# Fitting an antibody to the acidic face of a DUF5050 protein

The surface covered by this antibody Fv consisted of a loop rich in glutamate and aspartate and, beside it, strands carrying a mixture of charged and hydrophobic side chains. It belonged to an archaeal DUF5050 domain-containing protein. All structures and outcomes described here were computed, and none was measured in the laboratory.

Target sequence: MGEKLEELDIEKESGWLYYAKNVDGTLSVFRSKMNRGGGKMDNPEREEIKSTDLKPDYSKYIYYVDGDGDIARAERKNA

Starting design: VH: QVQLQESGPGLVKPSQTLSLTCSFSGFSRDASRMSFGWIRQPSGKGLEWLAYILGKGKTYYNPSLKSRLTISKDTSKNQVSLKITSVTAADTAVYFCARKLNRRLAYWGQGTLVTVSS VL: DIQMTQSTSSLSASVGDRVTITCRASQRIRKHLAWYQQKPGKAVKLLIYYASSLQSGVPSRFSGSGSGTDYTLTISSLQQEDFATYFCQQYNYGSYTFGQGTKLEIK

In silico complex, binder last:
Amino acid sequence: MGEKLEELDIEKESGWLYYAKNVDGTLSVFRSKMNRGGGKMDNPEREEIKSTDLKPDYSKYIYYVDGDGDIARAERKNA
Amino acid sequence: QVQLQESGPGLVKPSQTLSLTCSFSGFSRDASRMSFGWIRQPSGKGLEWLAYILGKGKTYYNPSLKSRLTISKDTSKNQVSLKITSVTAADTAVYFCARKLNRRLAYWGQGTLVTVSS
Amino acid sequence: DIQMTQSTSSLSASVGDRVTITCRASQRIRKHLAWYQQKPGKAVKLLIYYASSLQSGVPSRFSGSGSGTDYTLTISSLQQEDFATYFCQQYNYGSYTFGQGTKLEIK
């Protein structure tokens, strides 16, 4: 069960994976293309969508982009 | 097939309120989840951002104009509106609405000219 | 407020030329930089966002690069329809600000 940390209202586009990533001590939302067909090597470029001032504590939590396009966290089971 | 169309009064007298409407269509996303912005361009000059409204309705305004601006969205009519109070000749410009997609202005209307003149 | 400067107000070029347009931000904008094309009486078109990502439907002859405060738009082989005014725009935080524009004219 997740906890919403900040409303970012990110509009998810079809064919992209959205995720939270630490950039120099704070979380940002990134996206990567999911399309793996077409005979090319799977080398998806990442795009930074939105930065935040949220500082992650990975010893306690995982961080993700929820269905509303907002950044959220859940407790790690085996912290 | 994504379309935005501005409409406005064409001519407004000084001190009046300028009201603009943007009708949008051709999007697959629910209008209640879509974000929009307004930008203007005086003749022969650069672009100036005015306001944007997020999908959930939160609004942001250019600080230099903040007290005179109101942006709103009517999802039942697929419309975004902008009001500018107490207009002067400095408000004469082409006004554009745009679809804001994750902070980029992905689609723009063709613009509508508004002239402020006595 | 972040100021965006396009030092060149107009450029003359011929069809087939490689054209580069530059844009400088008054502070770091972390690649949150877009390029737009404007023709009179037409809707403005987004070309590039995130400094180098090509917007859907934009020809591959357009490309963007840069980081920090210095950014460029390149047209690798200029076409007749590319004669237009080009604006950069930052979207790093809060307000959107635009460069003054660079008009690309036929030589």

Binder residues are labelled heavy or light and numbered sequentially along each chain, without an antibody numbering scheme. In the starting model, the heavy chain lay along the target loop from E7 to E13, while the light chain covered target E47 and E48. Each step edited the working design, meaning the best variant so far, and was judged against it.

## 1. Heavy M34H and L54N

Together, heavy M34H in CDR-H1 and L54N in CDR-H2 left predicted stability about the same. Heavy position 34 still only grazed target E11, while the asparagine formed a hydrogen bond to target D9. Heavy K56 gained a salt bridge to target D9, but heavy R29 lost its bridge to target E11, suggesting an even trade. Neither edit was kept.

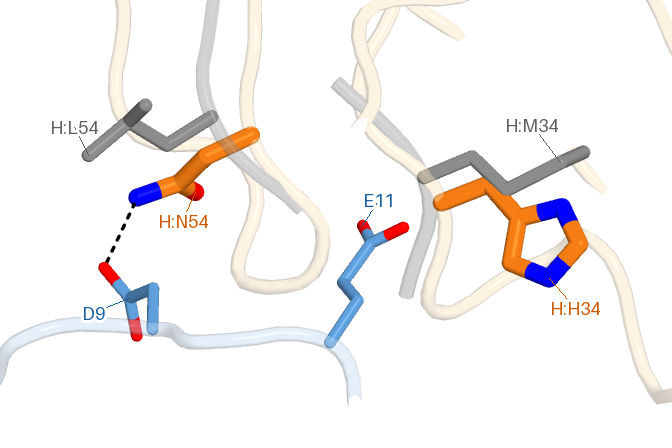
Heavy L54N and M34H near target D9 and E11, with old side chains gray, new ones orange and target residues blue. Each close-up shows one of several predicted models, with close polar atoms joined by dashes; the text goes by what most predictions agree on, which may be fewer bonds.

## 2. Heavy R103Y

Heavy R103Y, in CDR-H3, was predicted to stabilize the complex and entered the working design. The arginine had rested against target K50, whereas the tyrosine lay against target I49. An uncharged ring probably suited this neighborhood better than a positive charge beside a lysine.

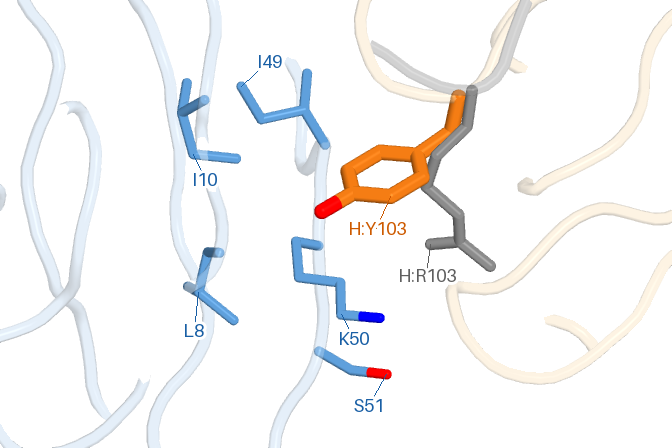
Heavy R103Y with target L8, I10, I49, K50 and S51.

## 3. Light S53Y

Light S53Y, in CDR-L2, was computed to be neutral. The serine's hydrogen bond to target E47 gave way to packing against target W16, E45, R46 and E47, plus a hydrogen bond to the R46 backbone. The contacts did not explain why this broader coverage brought no gain, and serine stayed.

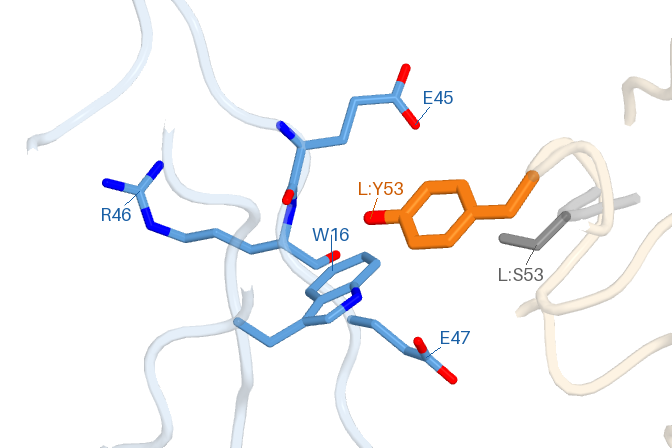
Light S53Y with target W16, E45, R46 and E47.

## 4. Heavy K58Q and Y103R

With heavy K58Q and Y103R, the modelled interaction got weaker, so both were dropped. In CDR-H2, the glutamine lost the lysine's marginal contact with target E7. The arginine replaced packing against target I49 with a hydrogen bond to its backbone. Reversing step 2 could account for the decline, leaving the glutamine's effect uncertain.

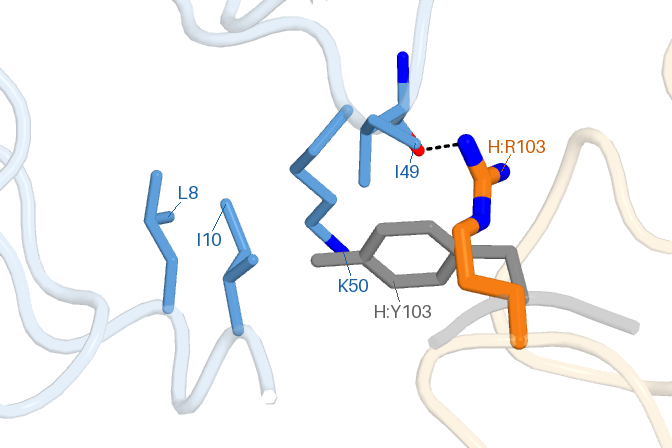
Heavy Y103R with target L8, I10, I49 and K50.

## 5. Heavy R104T

The CDR-H3 edit heavy R104T was expected to hurt and was set aside. Although close to positively charged target R31, the arginine had formed a salt bridge with target E13. Threonine made no lasting contact, and the binder shifted, with CDR-H3 gaining contacts to target D9 as CDR-H2 lost them. The arginine may therefore have helped position the antibody.

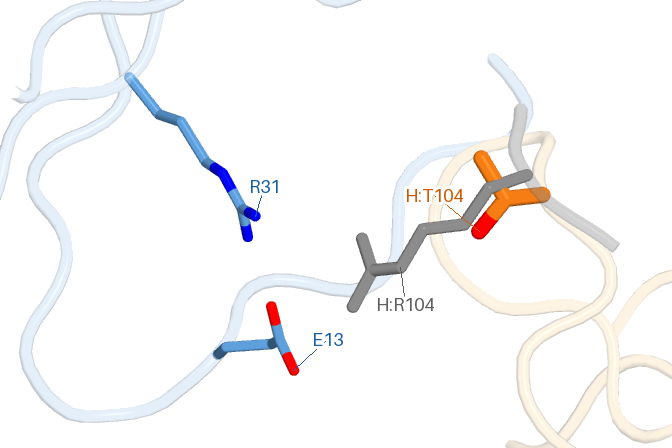
Heavy R104T with target E13 and R31.

## 6. Heavy Y103I

Heavy Y103I was predicted to be tolerated, without advantage. Isoleucine nestled against target I49 as tyrosine had, suggesting that hydrophobic bulk mattered more here than aromaticity. The working design retained tyrosine.

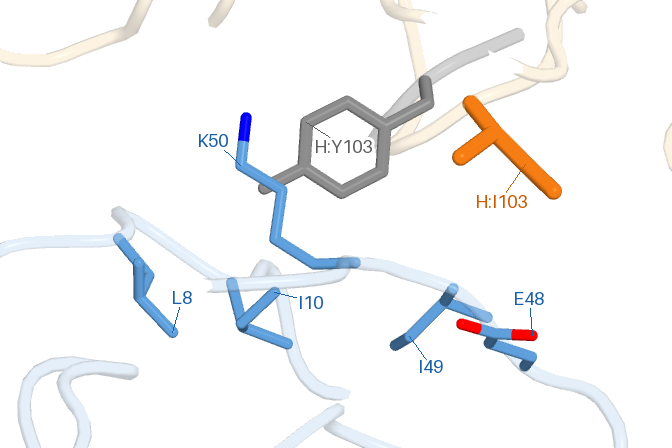
Heavy Y103I with target L8, I10, E48, I49 and K50.

## 7. Heavy R99Q and N102Y

Combining heavy R99Q and N102Y in CDR-H3 was predicted to be severely damaging. The arginine had formed a salt bridge with target E11, while the asparagine had hydrogen-bonded to that residue's backbone and packed against target E11 and I49. The variant could not be placed reliably on the target and was discarded, with the two effects unseparated.

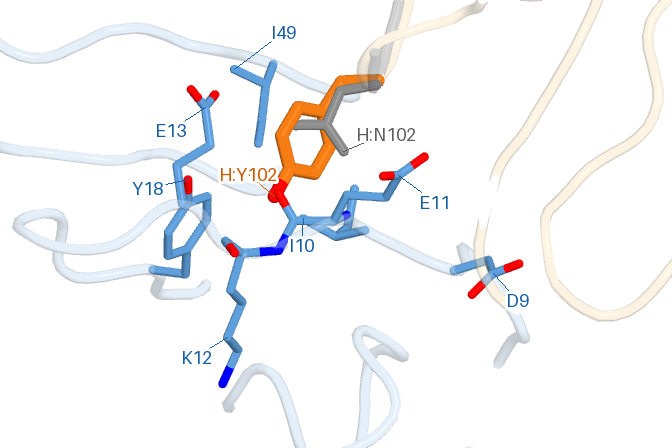
Heavy N102Y, laid onto the earlier design's pose, with target D9 through E13, Y18 and I49.

## 8. Heavy Y60W and light Y49L

Heavy Y60W in CDR-H2 and light Y49L in the framework were jointly computed to be unfavorable. The tryptophan lost a faint contact with target E7, and the leucine, lacking a hydroxyl, lost the hydrogen bond to target R31. Either edit could have been responsible, and both tyrosines stayed.

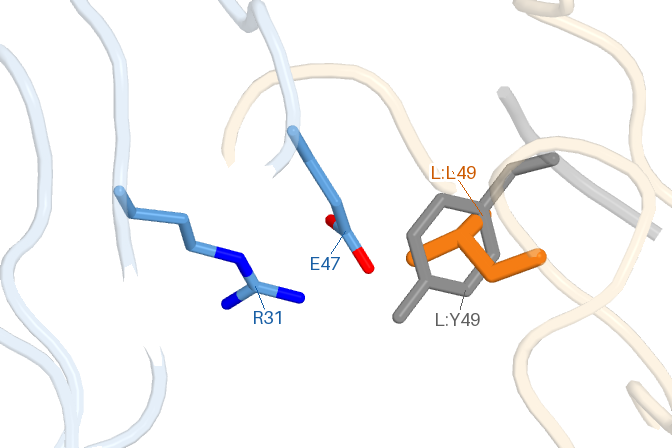
Light Y49L with target R31 and E47.

## 9. Light Y93G

Light Y93G, in CDR-L3, made little difference to the modelled interaction and was not adopted. Neither residue touched the target consistently, which probably explained why a whole ring could be spared.

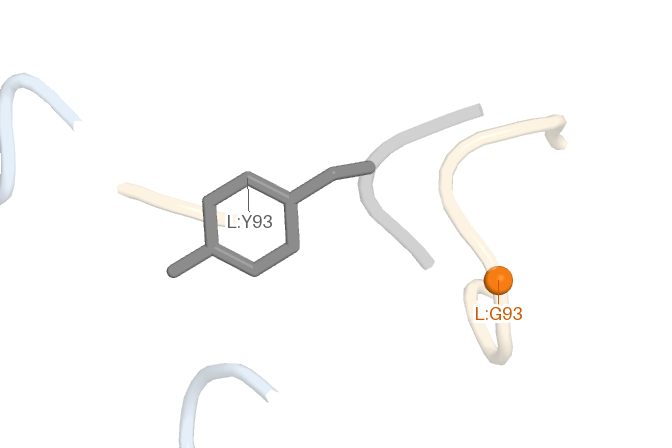
Light Y93G, with the old binder laid onto the new pose and no target residue close enough to draw.

## 10. Heavy N102R

Heavy N102R was predicted to destabilize the complex greatly and was rejected. As in step 7, replacing the asparagine that hydrogen-bonded to the target E11 backbone left no dependable binding arrangement. Despite the acidic surroundings, this position seemed to need a compact polar side chain more than a positive charge.

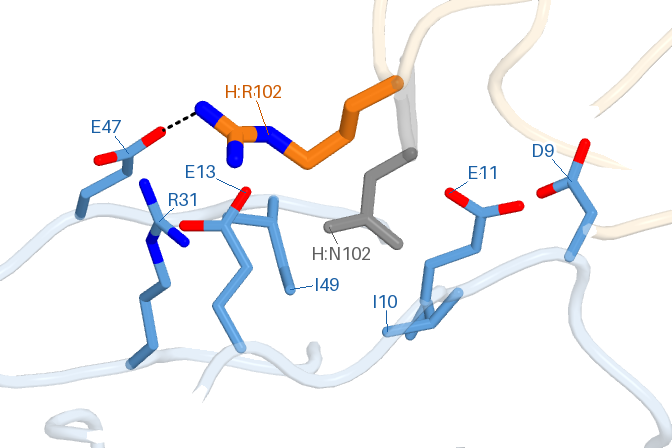
Heavy N102R with target D9, I10, E11, E13, R31, E47 and I49.

## 11. Heavy K58R and L101P

With heavy K58R and L101P, the modelled interaction got stronger, and both were carried forward. Where lysine had only brushed target E7, arginine reached a salt bridge with target E6. The proline made less contact with target E11 than leucine had, but may have stiffened CDR-H3. Heavy K56 also gained contacts with target E7, D9 and D68, while heavy Y103 lost its packing against target I49. Neither edit could be credited alone.

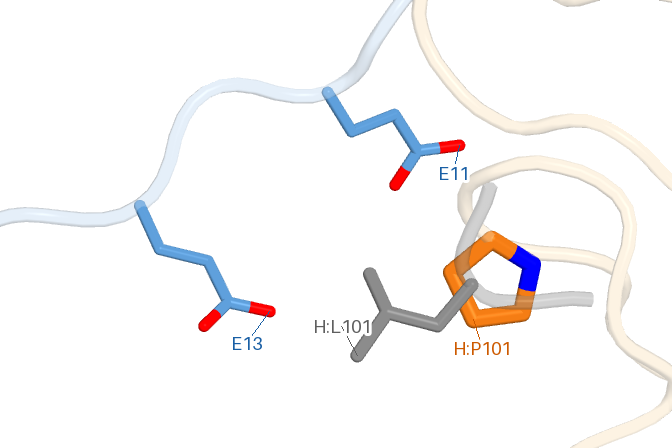
Heavy L101P with target E11 and E13.

## 12. Heavy Y103R

Made alone in this new background, heavy Y103R was computed to be unfavorable and was dropped. The tyrosine had been lying against target I10 and K50 and hydrogen-bonding to the target L8 backbone. Arginine offered a hydrogen bond to the target I49 backbone instead, apparently a poor substitute for that packing.

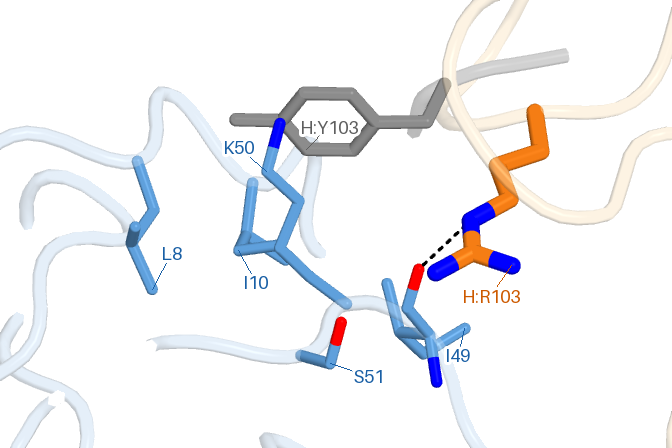
Heavy Y103R with target L8, I10, I49, K50 and S51.

## 13. Heavy K100V

Heavy K100V, in CDR-H3, was expected to help and joined the working design. The lysine had scarcely reached target E11, and valine had no persistent target contact, so the benefit was probably indirect. A branched side chain may have adjusted the loop, since heavy R104 gained a salt bridge with target E47, although hydrogen bonds to target D9 and S28 were lost elsewhere.

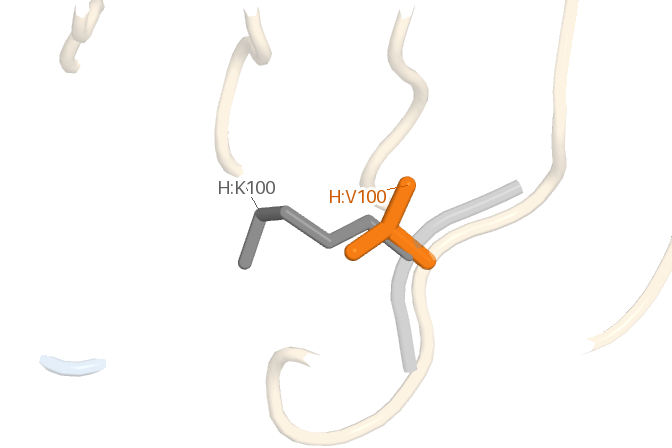
Heavy K100V, with no target residue close enough to draw.

## 14. Light N92H

The CDR-L3 edit light N92H left predicted stability essentially unchanged and was not kept. Both side chains merely skimmed target S51. A new hydrogen bond from light Y96 to target K50 brought no evident benefit.

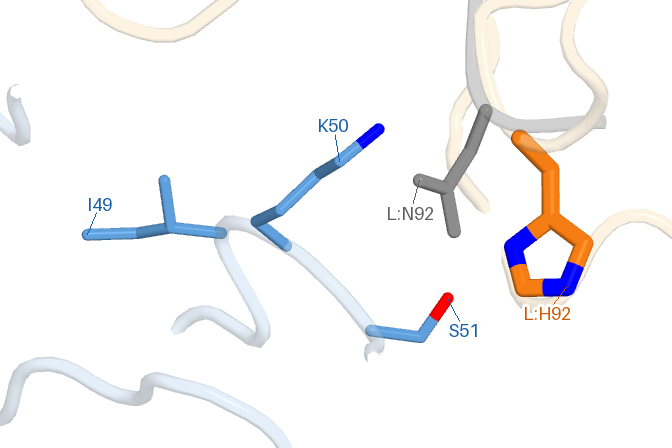
Light N92H with target I49, K50 and S51.

## 15. Heavy K56Y

Heavy K56Y, in CDR-H2, was predicted to be damaging, so lysine remained. Tyrosine preserved the packing against target E7 and D9 but gave up salt bridges with target D9 and D70 and a hydrogen bond to the target D68 backbone. This acidic cluster appeared to need a positive charge.

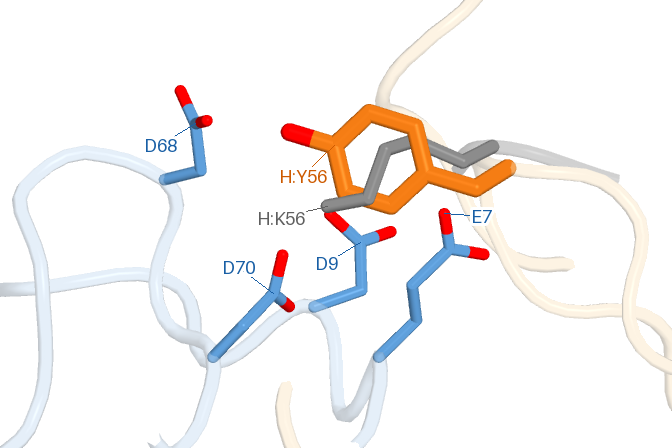
Heavy K56Y with target E7, D9, D68 and D70.

## 16. Heavy L54H and light Y50N

Pairing heavy L54H with light Y50N made the modelled interaction much weaker, and neither was retained. Histidine rested on target D9 as leucine had. In CDR-L2, asparagine kept the hydrogen bond to the target E48 backbone but lost the ring's packing against target E47 and E48. Heavy K56 and R58 also lost contacts, so the cause could have lain in either chain.

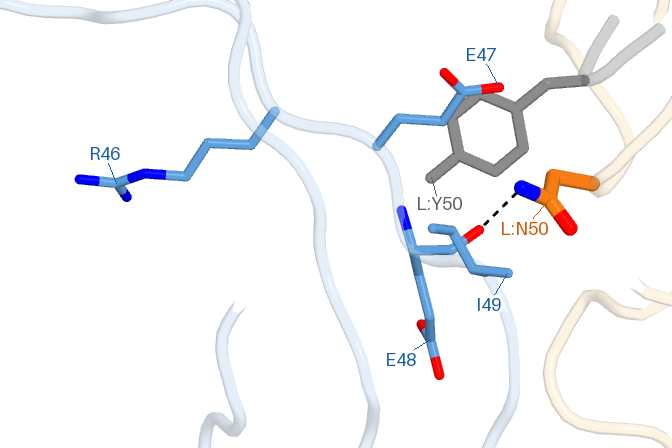
Light Y50N with target R46, E47, E48 and I49.

## 17. Light Y50F

Light Y50F was predicted to be tolerated but no better, so tyrosine stayed. Phenylalanine still covered target E47 and E48 without hydrogen-bonding to the E48 backbone. The hydroxyl thus seemed dispensable, and the ring was plausibly the useful part.

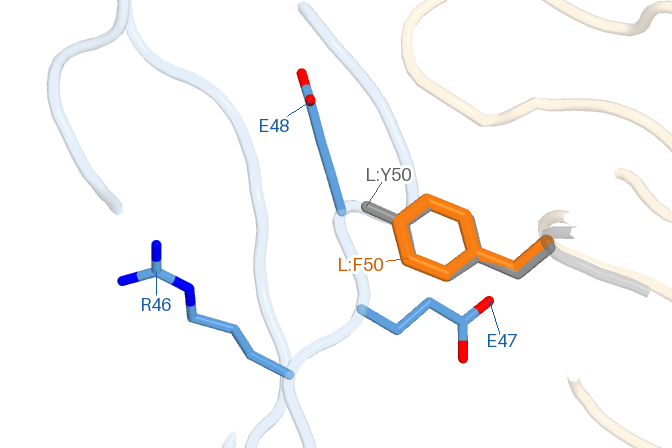
Light Y50F with target R46, E47 and E48.

## The final design and the target's preferences

The best design was the one from step 13, carrying heavy K58R, K100V, L101P and R103Y. Its interface was modelled with confidence and predicted to be far more favorable than the starting one.

Final design: VH: QVQLQESGPGLVKPSQTLSLTCSFSGFSRDASRMSFGWIRQPSGKGLEWLAYILGKGRTYYNPSLKSRLTISKDTSKNQVSLKITSVTAADTAVYFCARVPNYRLAYWGQGTLVTVSS VL: DIQMTQSTSSLSASVGDRVTITCRASQRIRKHLAWYQQKPGKAVKLLIYYASSLQSGVPSRFSGSGSGTDYTLTISSLQQEDFATYFCQQYNYGSYTFGQGTKLEIK

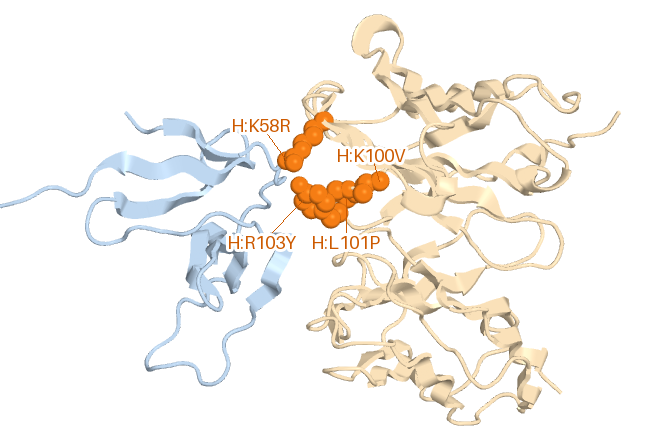
The whole final complex, with the target pale blue, the binder pale orange and side chains that differ from the start as orange spheres.

The predictions favor positive side chains placed where they can reach carboxylates: heavy K56 at target D9 and D70, and heavy R104 at target E13 or E47. The model also pairs heavy R29 and R99 with target E11, heavy R58 with target E6, and light R30 with target E48, although these contributions were not isolated.

Among those charges, they favor a compact asparagine at heavy 102 against the target E11 backbone, and an uncharged, bulky residue at heavy 103, such as tyrosine or isoleucine. Valine is preferred to lysine at heavy 100. Support for proline at heavy 101, a hydrogen-bonding tyrosine at light 49 and an aromatic ring at light 50 rests on paired edits and is less certain.

The predictions argue against enlarging heavy 102, removing the charge at heavy 56 or 104, and placing arginine at heavy 103. Even on this acidic surface, positive charge is expected to help only where it fits and finds a partner.